# Redesigning a nanobody against a DUF6916 protein

The target is a DUF6916 domain-containing protein from Alphaproteobacteria, and the binder is a 126-residue nanobody. All structures and binding outcomes here are computed predictions, with nothing measured in an assay.

Target sequence: MNERLLQIEDFKPHVGEIVRFKGTRFAFPLDRIISDRRRLPKGAKRRPFILIFRGAKEREHLPDGIYECEIEGGPTHQIYVNPIHTPEPEWQEYQAVFT

Starting nanobody: EVQLVESGGGLVQAGDSLRLSCTASGRTVSDDSMAWFRQAPGKEREFVSVIDIEFGYIDYADSVRGRFSISADSAKNTVYLQMNSLKPEDTAVYYCAVNTGYIRLGRPGPRDYDHWGQGTQVTVSS

The two are predicted to dock like this:
Amino acid sequence: MNERLLQIEDFKPHVGEIVRFKGTRFAFPLDRIISDRRRLPKGAKRRPFILIFRGAKEREHLPDGIYECEIEGGPTHQIYVNPIHTPEPEWQEYQAVFT
Amino acid sequence: EVQLVESGGGLVQAGDSLRLSCTASGRTVSDDSMAWFRQAPGKEREFVSVIDIEFGYIDYADSVRGRFSISADSAKNTVYLQMNSLKPEDTAVYYCAVNTGYIRLGRPGPRDYDHWGQGTQVTVSS
Repeated sequence: MNERLLQIEDFKPHVGEIVRFKGTRFAFPLDRIISDRRRLPKGAKRRPFILIFRGAKEREHLPDGIYECEIEGGPTHQIYVNPIHTPEPEWQEYQAVFT
Repeated sequence: EVQLVESGGGLVQAGDSLRLSCTASGRTVSDDSMAWFRQAPGKEREFVSVIDIEFGYIDYADSVRGRFSISADSAKNTVYLQMNSLKPEDTAVYYCAVNTGYIRLGRPGPRDYDHWGQGTQVTVSS
């Protein structure tokens, strides 16, 4: 079976579940998924979406990079993830953007 | 122009039920992420429940899960919050909010919503 382009539906059932970033000590819940409800741009291969992961603020953070992301009890995906500005001092959020 | 009107609040006793309504105009409830928030005196607005009909998403704050139920009636352009087994701790002004143009799956905060209703008071006496 050929790998298909990841869609919002691939992550929707896993909102709130812990995602492990393999090869690192980091694991965070998938806090939310954000997408634009508007019409898809001409030539778009999928509806764009953003995964937001939320972890406790620590001295170290997950550096930006490509990680094998394992959903607890579920599939593993190779995903580019980066930290984002997080105004709340107790949290550090990370995004994965799928265009 | 988006307008949200909450109704159904009141004074009840612990253990009672209430049904809140949020009627939208300027938007169709099935096209947006609709949420209920509440604010007790001296506290910040806190998330209660969210519904996104198009993407089949419903969620609740832990403090209300199992007692509150969110639903929608697209024909009336209205979102409901059924509140059962009410406790004094549920006393607050309840606000309906909408996030236009975004699909949002996950527990939202108040910053994620751009349109709010005026609120309806719910008071639960012991």

The site centers on the target strand from Asp31 to Asp36. Around it lie the target's helical Ile8 and Lys12, strand residue Arg54, and loop residues Val15, Arg37, Arg38 and Arg47.

At the start, the binder's CDR3 pairs with that strand, Ile103 and Leu105 making backbone hydrogen bonds to target Ser35 and Ile33, respectively. From CDR2, Asp52 and Glu54 form salt bridges with target Arg37. Every change below is to the binder, and each variant is built on and compared with the best design so far.

## 1. p.Gly106Gln

When it comes to p.Gly106Gln, predicted binding gets far worse. This CDR3 glycine brushes target Val15, Asp31 and Arg32, while the glutamine variant has no reliable pose. The loop may need glycine's small size or backbone freedom, and Gly106 stays.

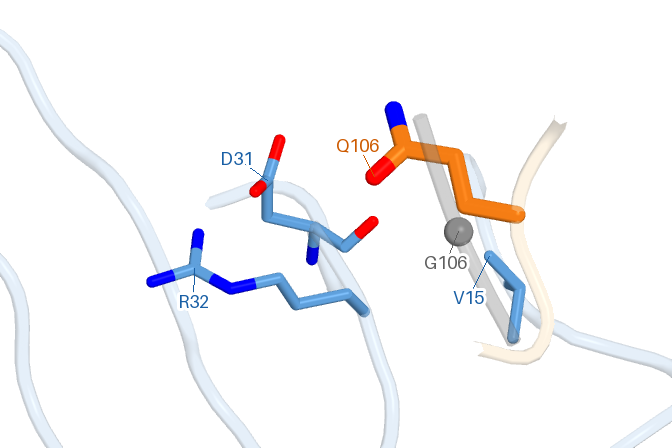
The p.Gly106Gln change, with the old side chain gray, the new one orange, and target Val15, Asp31 and Arg32 blue. Here and below, any dashes link polar atoms that lie close in one sampled model; a bond that most other predictions lack is treated as absent in the text.

## 2. p.Leu105Asp

When p.Leu105Asp is modeled, the complex is strongly destabilized. CDR3 Leu105 rests against target Ile8, Lys12 and Ile33; with aspartate, the binder cannot be placed confidently. Burying a charge against this largely nonpolar patch is probably costly, and the change is dropped.

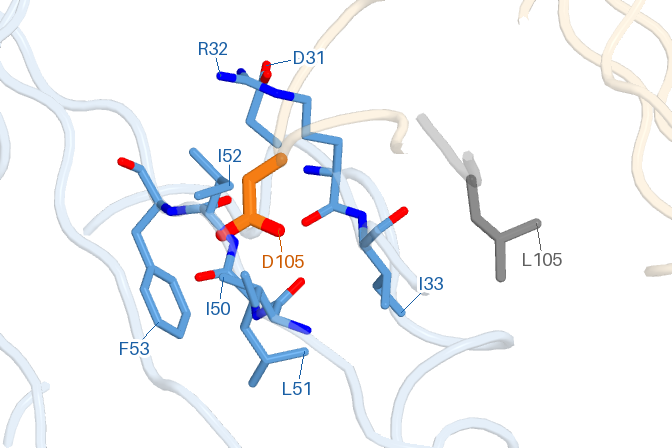
The p.Leu105Asp variant laid onto the earlier pose, with target Asp31 to Ile33 and Ile50 to Phe53.

## 3. p.Ser33Thr, p.Asp52Val and p.Gly56Gln

Entry for p.Ser33Thr, p.Asp52Val and p.Gly56Gln. Predicted verdict: a roughly equivalent binder. In CDR2, Val52 gives up the salt bridge to target Arg37, and Gln56 only grazes target Lys12, as glycine does. CDR1 Thr33 loses serine's faint contact with Arg37.

That target arginine also loses a hydrogen bond to the binder's Tyr102 backbone but gains a salt bridge with binder Asp31, which may compensate. None of the changes is kept.

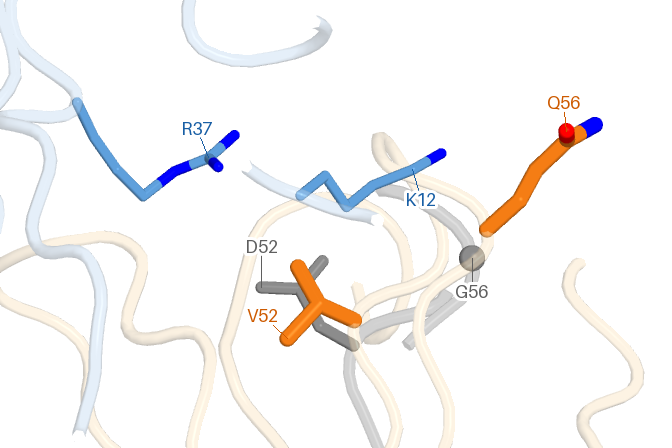
The p.Asp52Val and p.Gly56Gln changes with target Lys12 and Arg37.

## 4. p.Leu105Tyr

Let's talk about p.Leu105Tyr. It is predicted to hurt binding badly. Leucine's fit against target Ile8, Lys12 and Ile33 gives way to an uncertain pose. Tyrosine's rigid ring is plausibly too bulky for this space, and leucine stays.

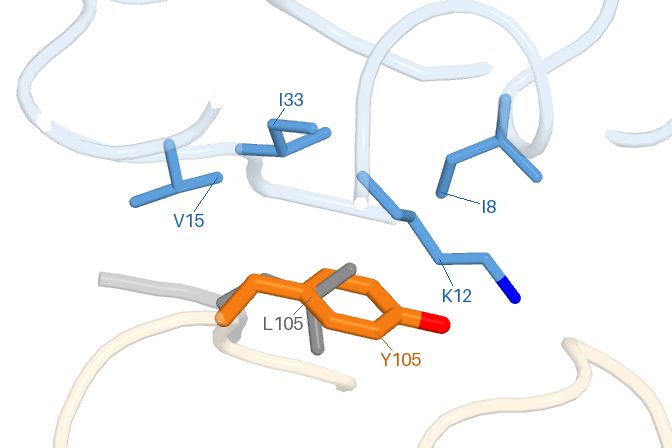
The p.Leu105Tyr change with target Ile8, Lys12, Val15 and Ile33.

## 5. p.Arg107Asn

With p.Arg107Asn, predicted binding gets better. Arginine at this CDR3 position hardly engages target Asp31, despite their opposite charges. Asparagine sits against that aspartate and hydrogen-bonds to it, suggesting that a short donor suits the spacing. The change is carried forward.

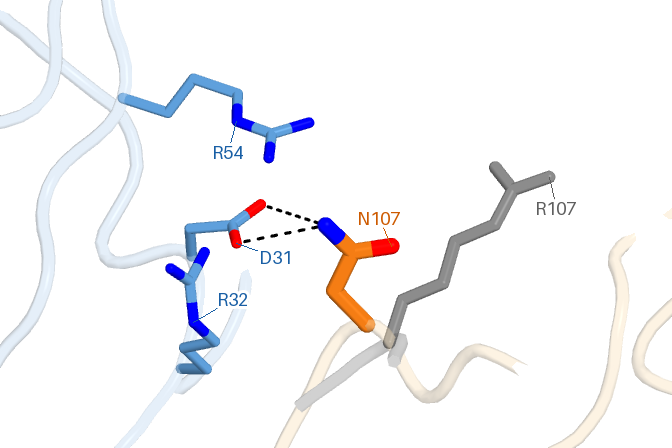
The p.Arg107Asn change with target Asp31, Arg32 and Arg54.

## 6. p.Asp52Asn

When p.Asp52Asn is modeled, the complex is greatly destabilized. A neutral amide replaces the CDR2 carboxylate paired with target Arg37, and no dependable pose emerges. Lost charge may contribute, but it cannot be the whole explanation: variant 3 tolerates valine here, alongside other changes and a replacement salt bridge. Asp52 stays.

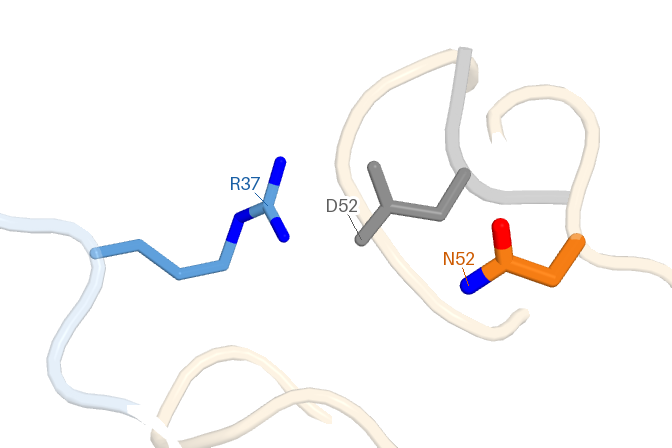
The p.Asp52Asn change with target Arg37.

## 7. p.Gly101Asn

Entry for p.Gly101Asn. Predicted verdict: an improved binder. Both residues at this CDR3 position only skim target Asp36 and Arg37, so direct contacts do not explain the gain. Binder Arg104 now leans on target Ile34, perhaps reflecting a small shift of the loop. Asn101 joins the best design so far.

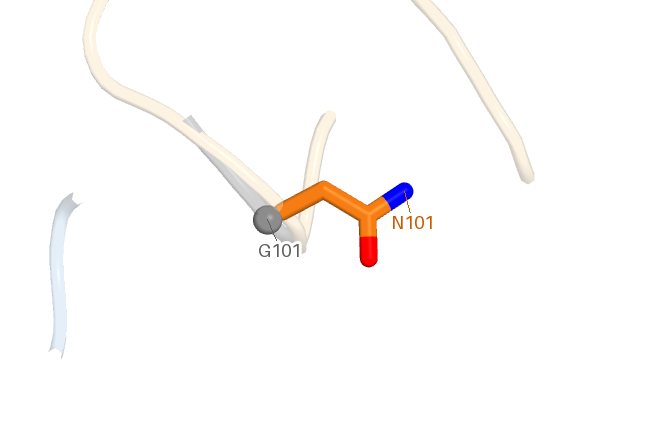
The p.Gly101Asn change, with no target residue near enough to draw.

## 8. p.Leu105Ile

Consider p.Leu105Ile. It leaves predicted binding about the same. Isoleucine preserves the backbone hydrogen bond to target Ile33 and the contacts with Ile8 and Lys12, while trading packing against Ile33 for Val15. Binder Phe55 also settles against target Arg37. An aliphatic side chain of equal size seems acceptable, but leucine is retained.

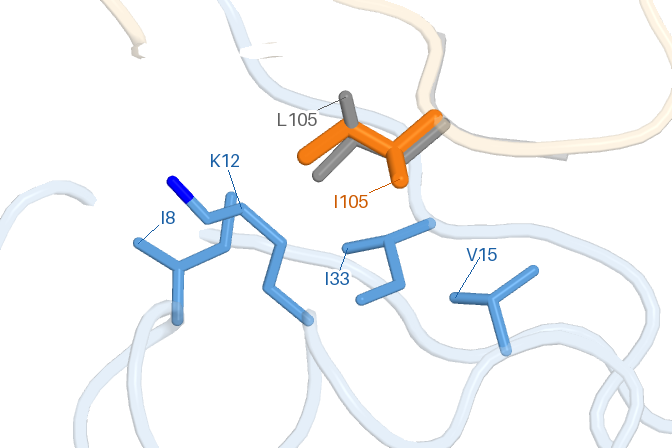
The p.Leu105Ile change with target Ile8, Lys12, Val15 and Ile33.

## 9. p.Arg104Glu

Now, when it comes to p.Arg104Glu, predicted binding gets much worse. CDR3 Arg104 lies against target Arg32 and Ile34, bringing two positive charges close. Glutamate turns that pairing into a salt bridge but loses Ile34, and binder Ile103 stops packing against target Ser35.

New contacts from binder Phe55, Tyr102 and Asn107 do not rescue the variant. Packing along the strand may matter more here than charge matching. Arg104 stays.

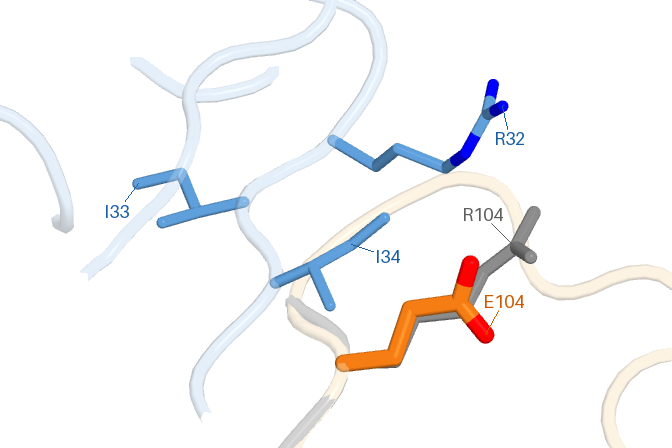
The p.Arg104Glu change with target Arg32, Ile33 and Ile34.

## 10. p.Ser33Gln, p.Glu54Trp and p.Gly106Val

When p.Ser33Gln, p.Glu54Trp and p.Gly106Val are modeled together, the complex is severely destabilized, with no trustworthy pose. The changes enlarge a CDR1 residue near target Arg37, remove a CDR2 acid paired with it, and replace the CDR3 glycine. Any of these could be responsible, and all are dropped.

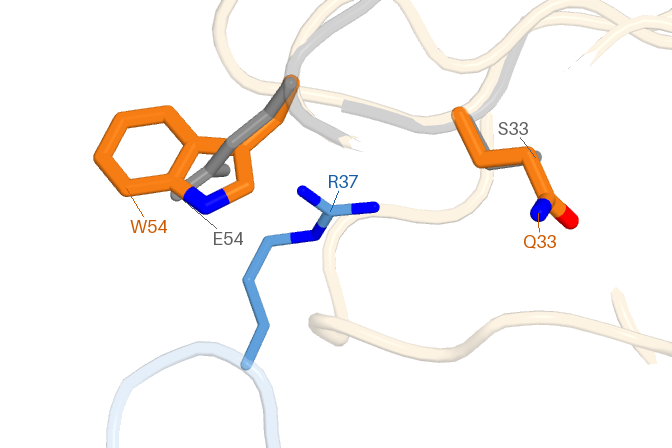
The p.Glu54Trp and p.Ser33Gln changes laid onto the earlier pose, with target Arg37.

## 11. p.Arg27Asp

Entry for p.Arg27Asp. Predicted verdict: an impaired binder. Neither residue at this CDR1 position contacts the target consistently. Elsewhere, binder Asn101 gains a backbone hydrogen bond with target Arg37, while binder Arg104 loses its packing against target Ile34. These contacts give no clear explanation, and Arg27 stays.

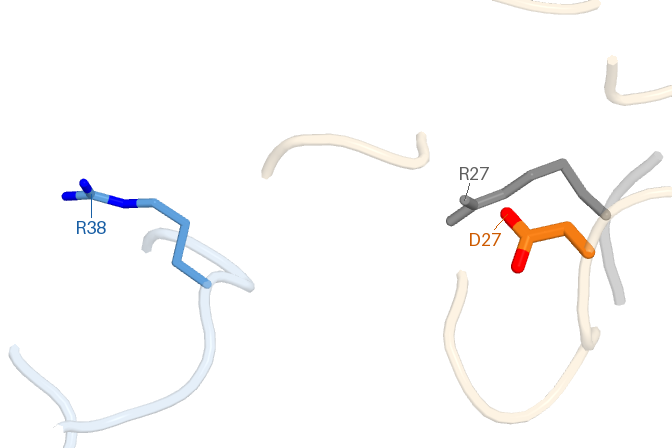
The p.Arg27Asp change with target Arg38.

## 12. p.Arg104Asn

Let's talk about p.Arg104Asn. It sharply reduces predicted binding. Asparagine scarcely reaches target Arg32 and Ile33, giving up arginine's packing against Arg32 and Ile34, though binder Asn101 gains a backbone bond to target Arg37. As with glutamate, the shorter side chain probably covers too little of the strand. The change is dropped.

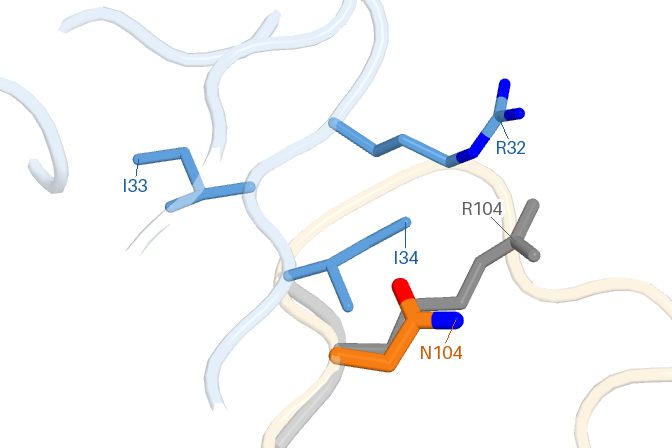
The p.Arg104Asn change with target Arg32, Ile33 and Ile34.

## 13. p.Leu105Val

With p.Leu105Val, predicted binding gets far worse. Valine keeps the backbone bond to target Ile33 and rests on Lys12 and Val15, but lacks leucine's packing against Ile8 and Ile33. Binder Tyr102 gains contact with target Ile34. One carbon smaller than leucine or isoleucine, valine may underfill the site, and it is not kept.

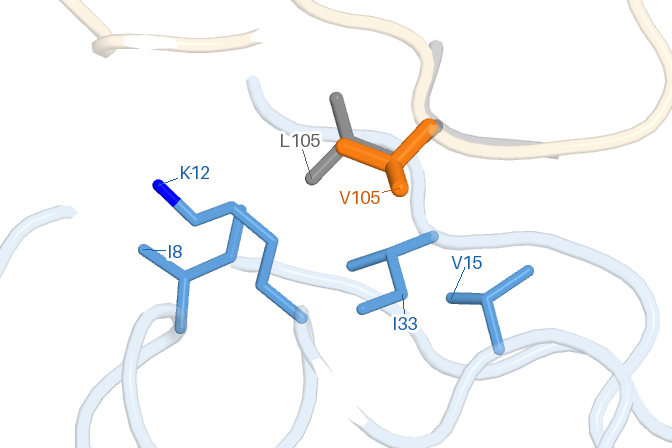
The p.Leu105Val change with target Ile8, Lys12, Val15 and Ile33.

## 14. p.Phe55Gln

When p.Phe55Gln is modeled, the complex is stabilized. CDR2 Phe55 hydrogen-bonds to target Lys12 through its backbone alone; glutamine keeps that bond and adds one from its side chain. A polar partner for the lysine apparently outweighs binder Leu105's lost contact with target Ile8. Gln55 is carried forward.

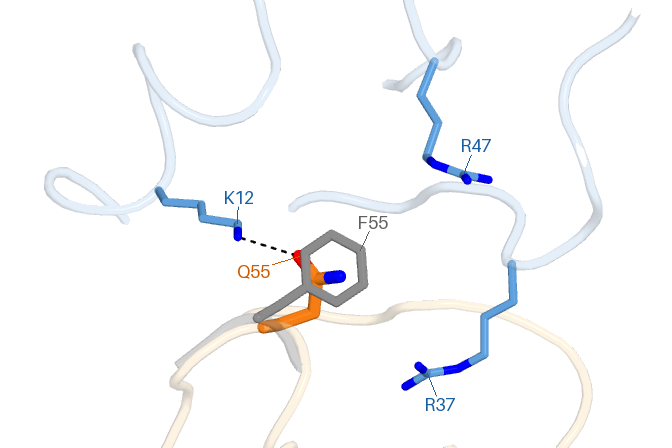
The p.Phe55Gln change with target Lys12, Arg37 and Arg47.

## 15. p.Ser33Arg, p.Leu105Ser and p.Asn107Leu

Entry for p.Ser33Arg, p.Leu105Ser and p.Asn107Leu. Predicted verdict: a greatly impaired binder, with no reliable placement. Arg33 would put a positive charge near target Arg37, Ser105 lacks the nonpolar bulk that meets target Lys12 and Ile33, and Leu107's side chain cannot hydrogen-bond to target Asp31. Their effects cannot be separated, and none is kept.

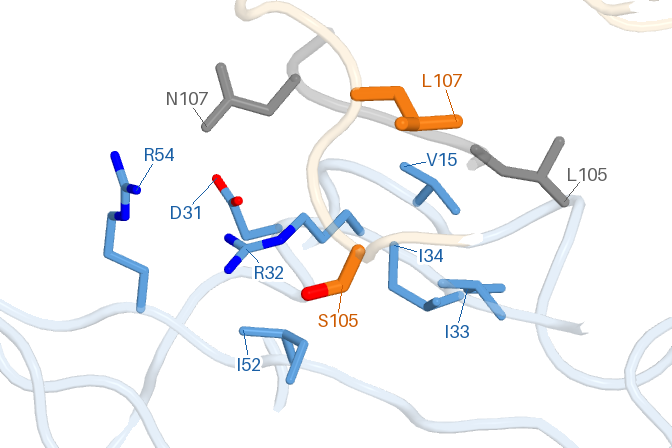
The p.Leu105Ser and p.Asn107Leu changes laid onto the earlier pose, with target Val15, Asp31 to Ile34, Ile52 and Arg54.

## 16. p.Tyr102Trp

Consider p.Tyr102Trp. It makes little difference to predicted binding. In the best design so far, CDR3 Tyr102 only brushes target Ile34, Ser35 and Arg37, whereas the larger tryptophan lies against Ser35 and Asp36.

Binder Asn101 gains a backbone bond to target Arg37 and binder Leu105 regains target Ile8, but binder Arg104 loses target Ile34. These shifts may cancel, and tyrosine is retained.

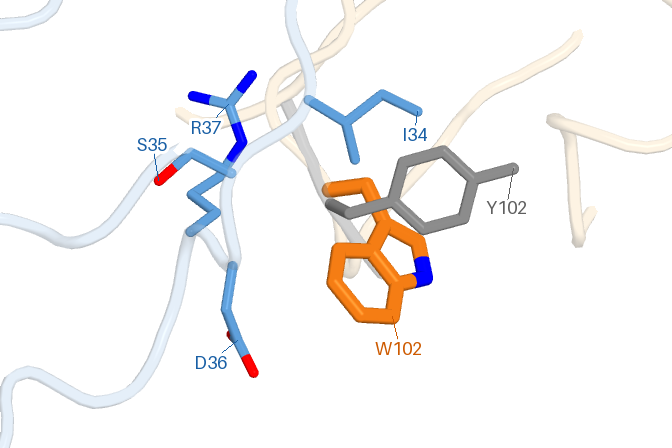
The p.Tyr102Trp change with target Ile34, Ser35, Asp36 and Arg37.

## 17. p.Gly106Lys

When it comes to p.Gly106Lys, predicted binding gets much worse. Glycine's light contact with target Val15, Asp31 and Arg32 gives way to an unresolved pose, even though lysine could in principle pair with the aspartate. As with glutamine, crowding or backbone strain seems likely. Gly106 stays.

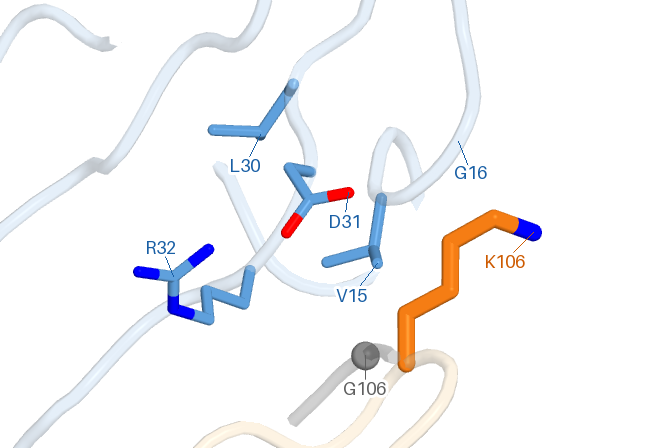
The p.Gly106Lys variant laid onto the earlier pose, with target Val15, Gly16, Leu30, Asp31 and Arg32.

## 18. p.Asn107Arg

When p.Asn107Arg is modeled, the complex is strongly destabilized. Restoring the starting arginine removes the hydrogen bond and packing with target Asp31 and leaves no lasting contact in their place. This supports the inference from variant 5 that a short amide fits better. Asn107 stays.

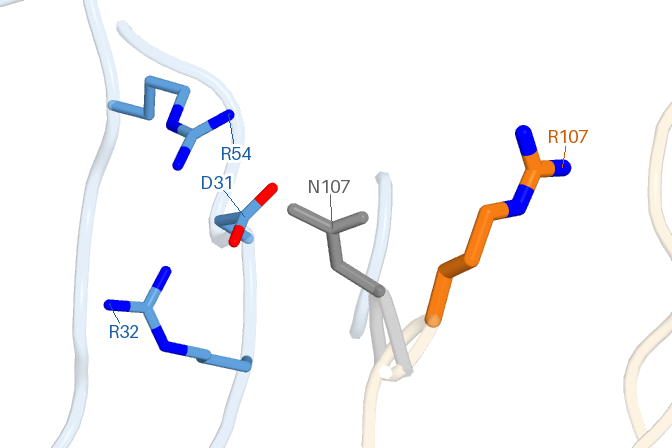
The p.Asn107Arg change with target Asp31, Arg32 and Arg54.

## 19. p.Asn99Asp, p.Tyr102Trp and p.Leu105Ile

Entry for p.Asn99Asp, p.Tyr102Trp and p.Leu105Ile, all in CDR3. Predicted verdict: an improved binder. Asp99, like asparagine, only grazes target Arg37, though its charge may attract it. Trp102 replaces tyrosine's light contacts with packing across target Ile34, Ser35 and Asp36, and the backbones of binder Trp102 and Asn101 both bond to target Arg37.

Ile105 shifts packing from target Ile33 to Val15, keeping the Lys12 contact and the backbone bond to Ile33. Binder Arg104 loses its close approach to target Arg32's charge and its packing against Ile34.

Trp102 and Ile105 are each about neutral alone, and Asp99 is untested alone, so the gain could come from the aspartate or from the combination. All three are kept.

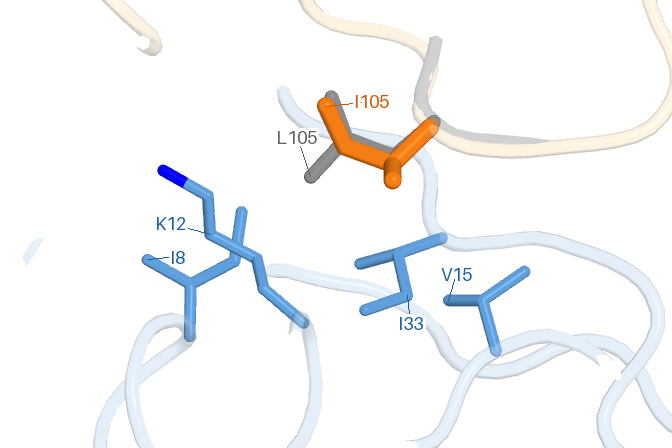
The p.Leu105Ile change with target Ile8, Lys12, Val15 and Ile33.

## The resulting design

The best design overall is variant 19, which carries p.Phe55Gln, p.Asn99Asp, p.Gly101Asn, p.Tyr102Trp, p.Leu105Ile and p.Arg107Asn. It is predicted to bind far better than the starting nanobody, and its interface is modeled with confidence.

Final sequence: EVQLVESGGGLVQAGDSLRLSCTASGRTVSDDSMAWFRQAPGKEREFVSVIDIEQGYIDYADSVRGRFSISADSAKNTVYLQMNSLKPEDTAVYYCAVDTNWIRIGNPGPRDYDHWGQGTQVTVSS

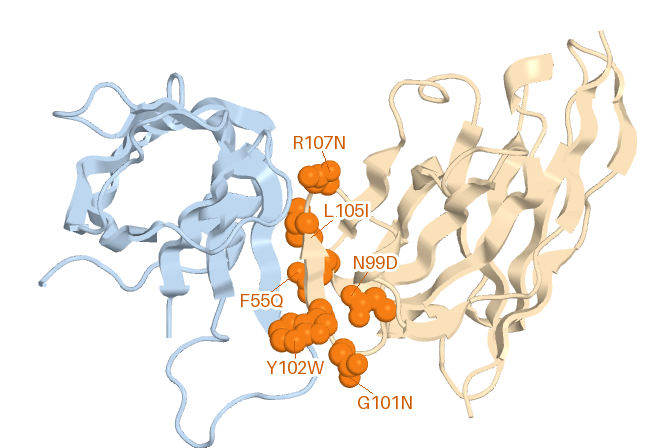
The whole final complex, with the target pale blue, the binder pale orange, and side chains that differ from the start as orange spheres.

## What this target wants from a binder

The predictions favor a CDR3 that runs along the target strand, with binder positions 101, 103 and 105 pairing backbone to backbone with target Arg37, Ser35 and Ile33. Along this loop they prefer asparagine at 101, leucine or isoleucine at 105 facing target Lys12 and its nonpolar neighbors, glycine at 106, and a short amide at 107 for target Asp31. Binder position 102 accepts tyrosine or tryptophan. Arginine fares best of the residues tried at 104, although it is not a prominent contact in the final model.

In CDR2, the favored arrangement has acids at 52 and 54 around target Arg37, which also bonds to the backbone of binder Asp31, and glutamine at 55 hydrogen-bonding to target Lys12.

The predictions argue against adding a side chain at binder position 106, placing a charged, aromatic or smaller residue at 105, returning arginine to 107, or neutralizing Asp52 without another partner for target Arg37. They also disfavor aspartate at 27, for unclear reasons, and a shorter side chain at 104, even one that creates a salt bridge.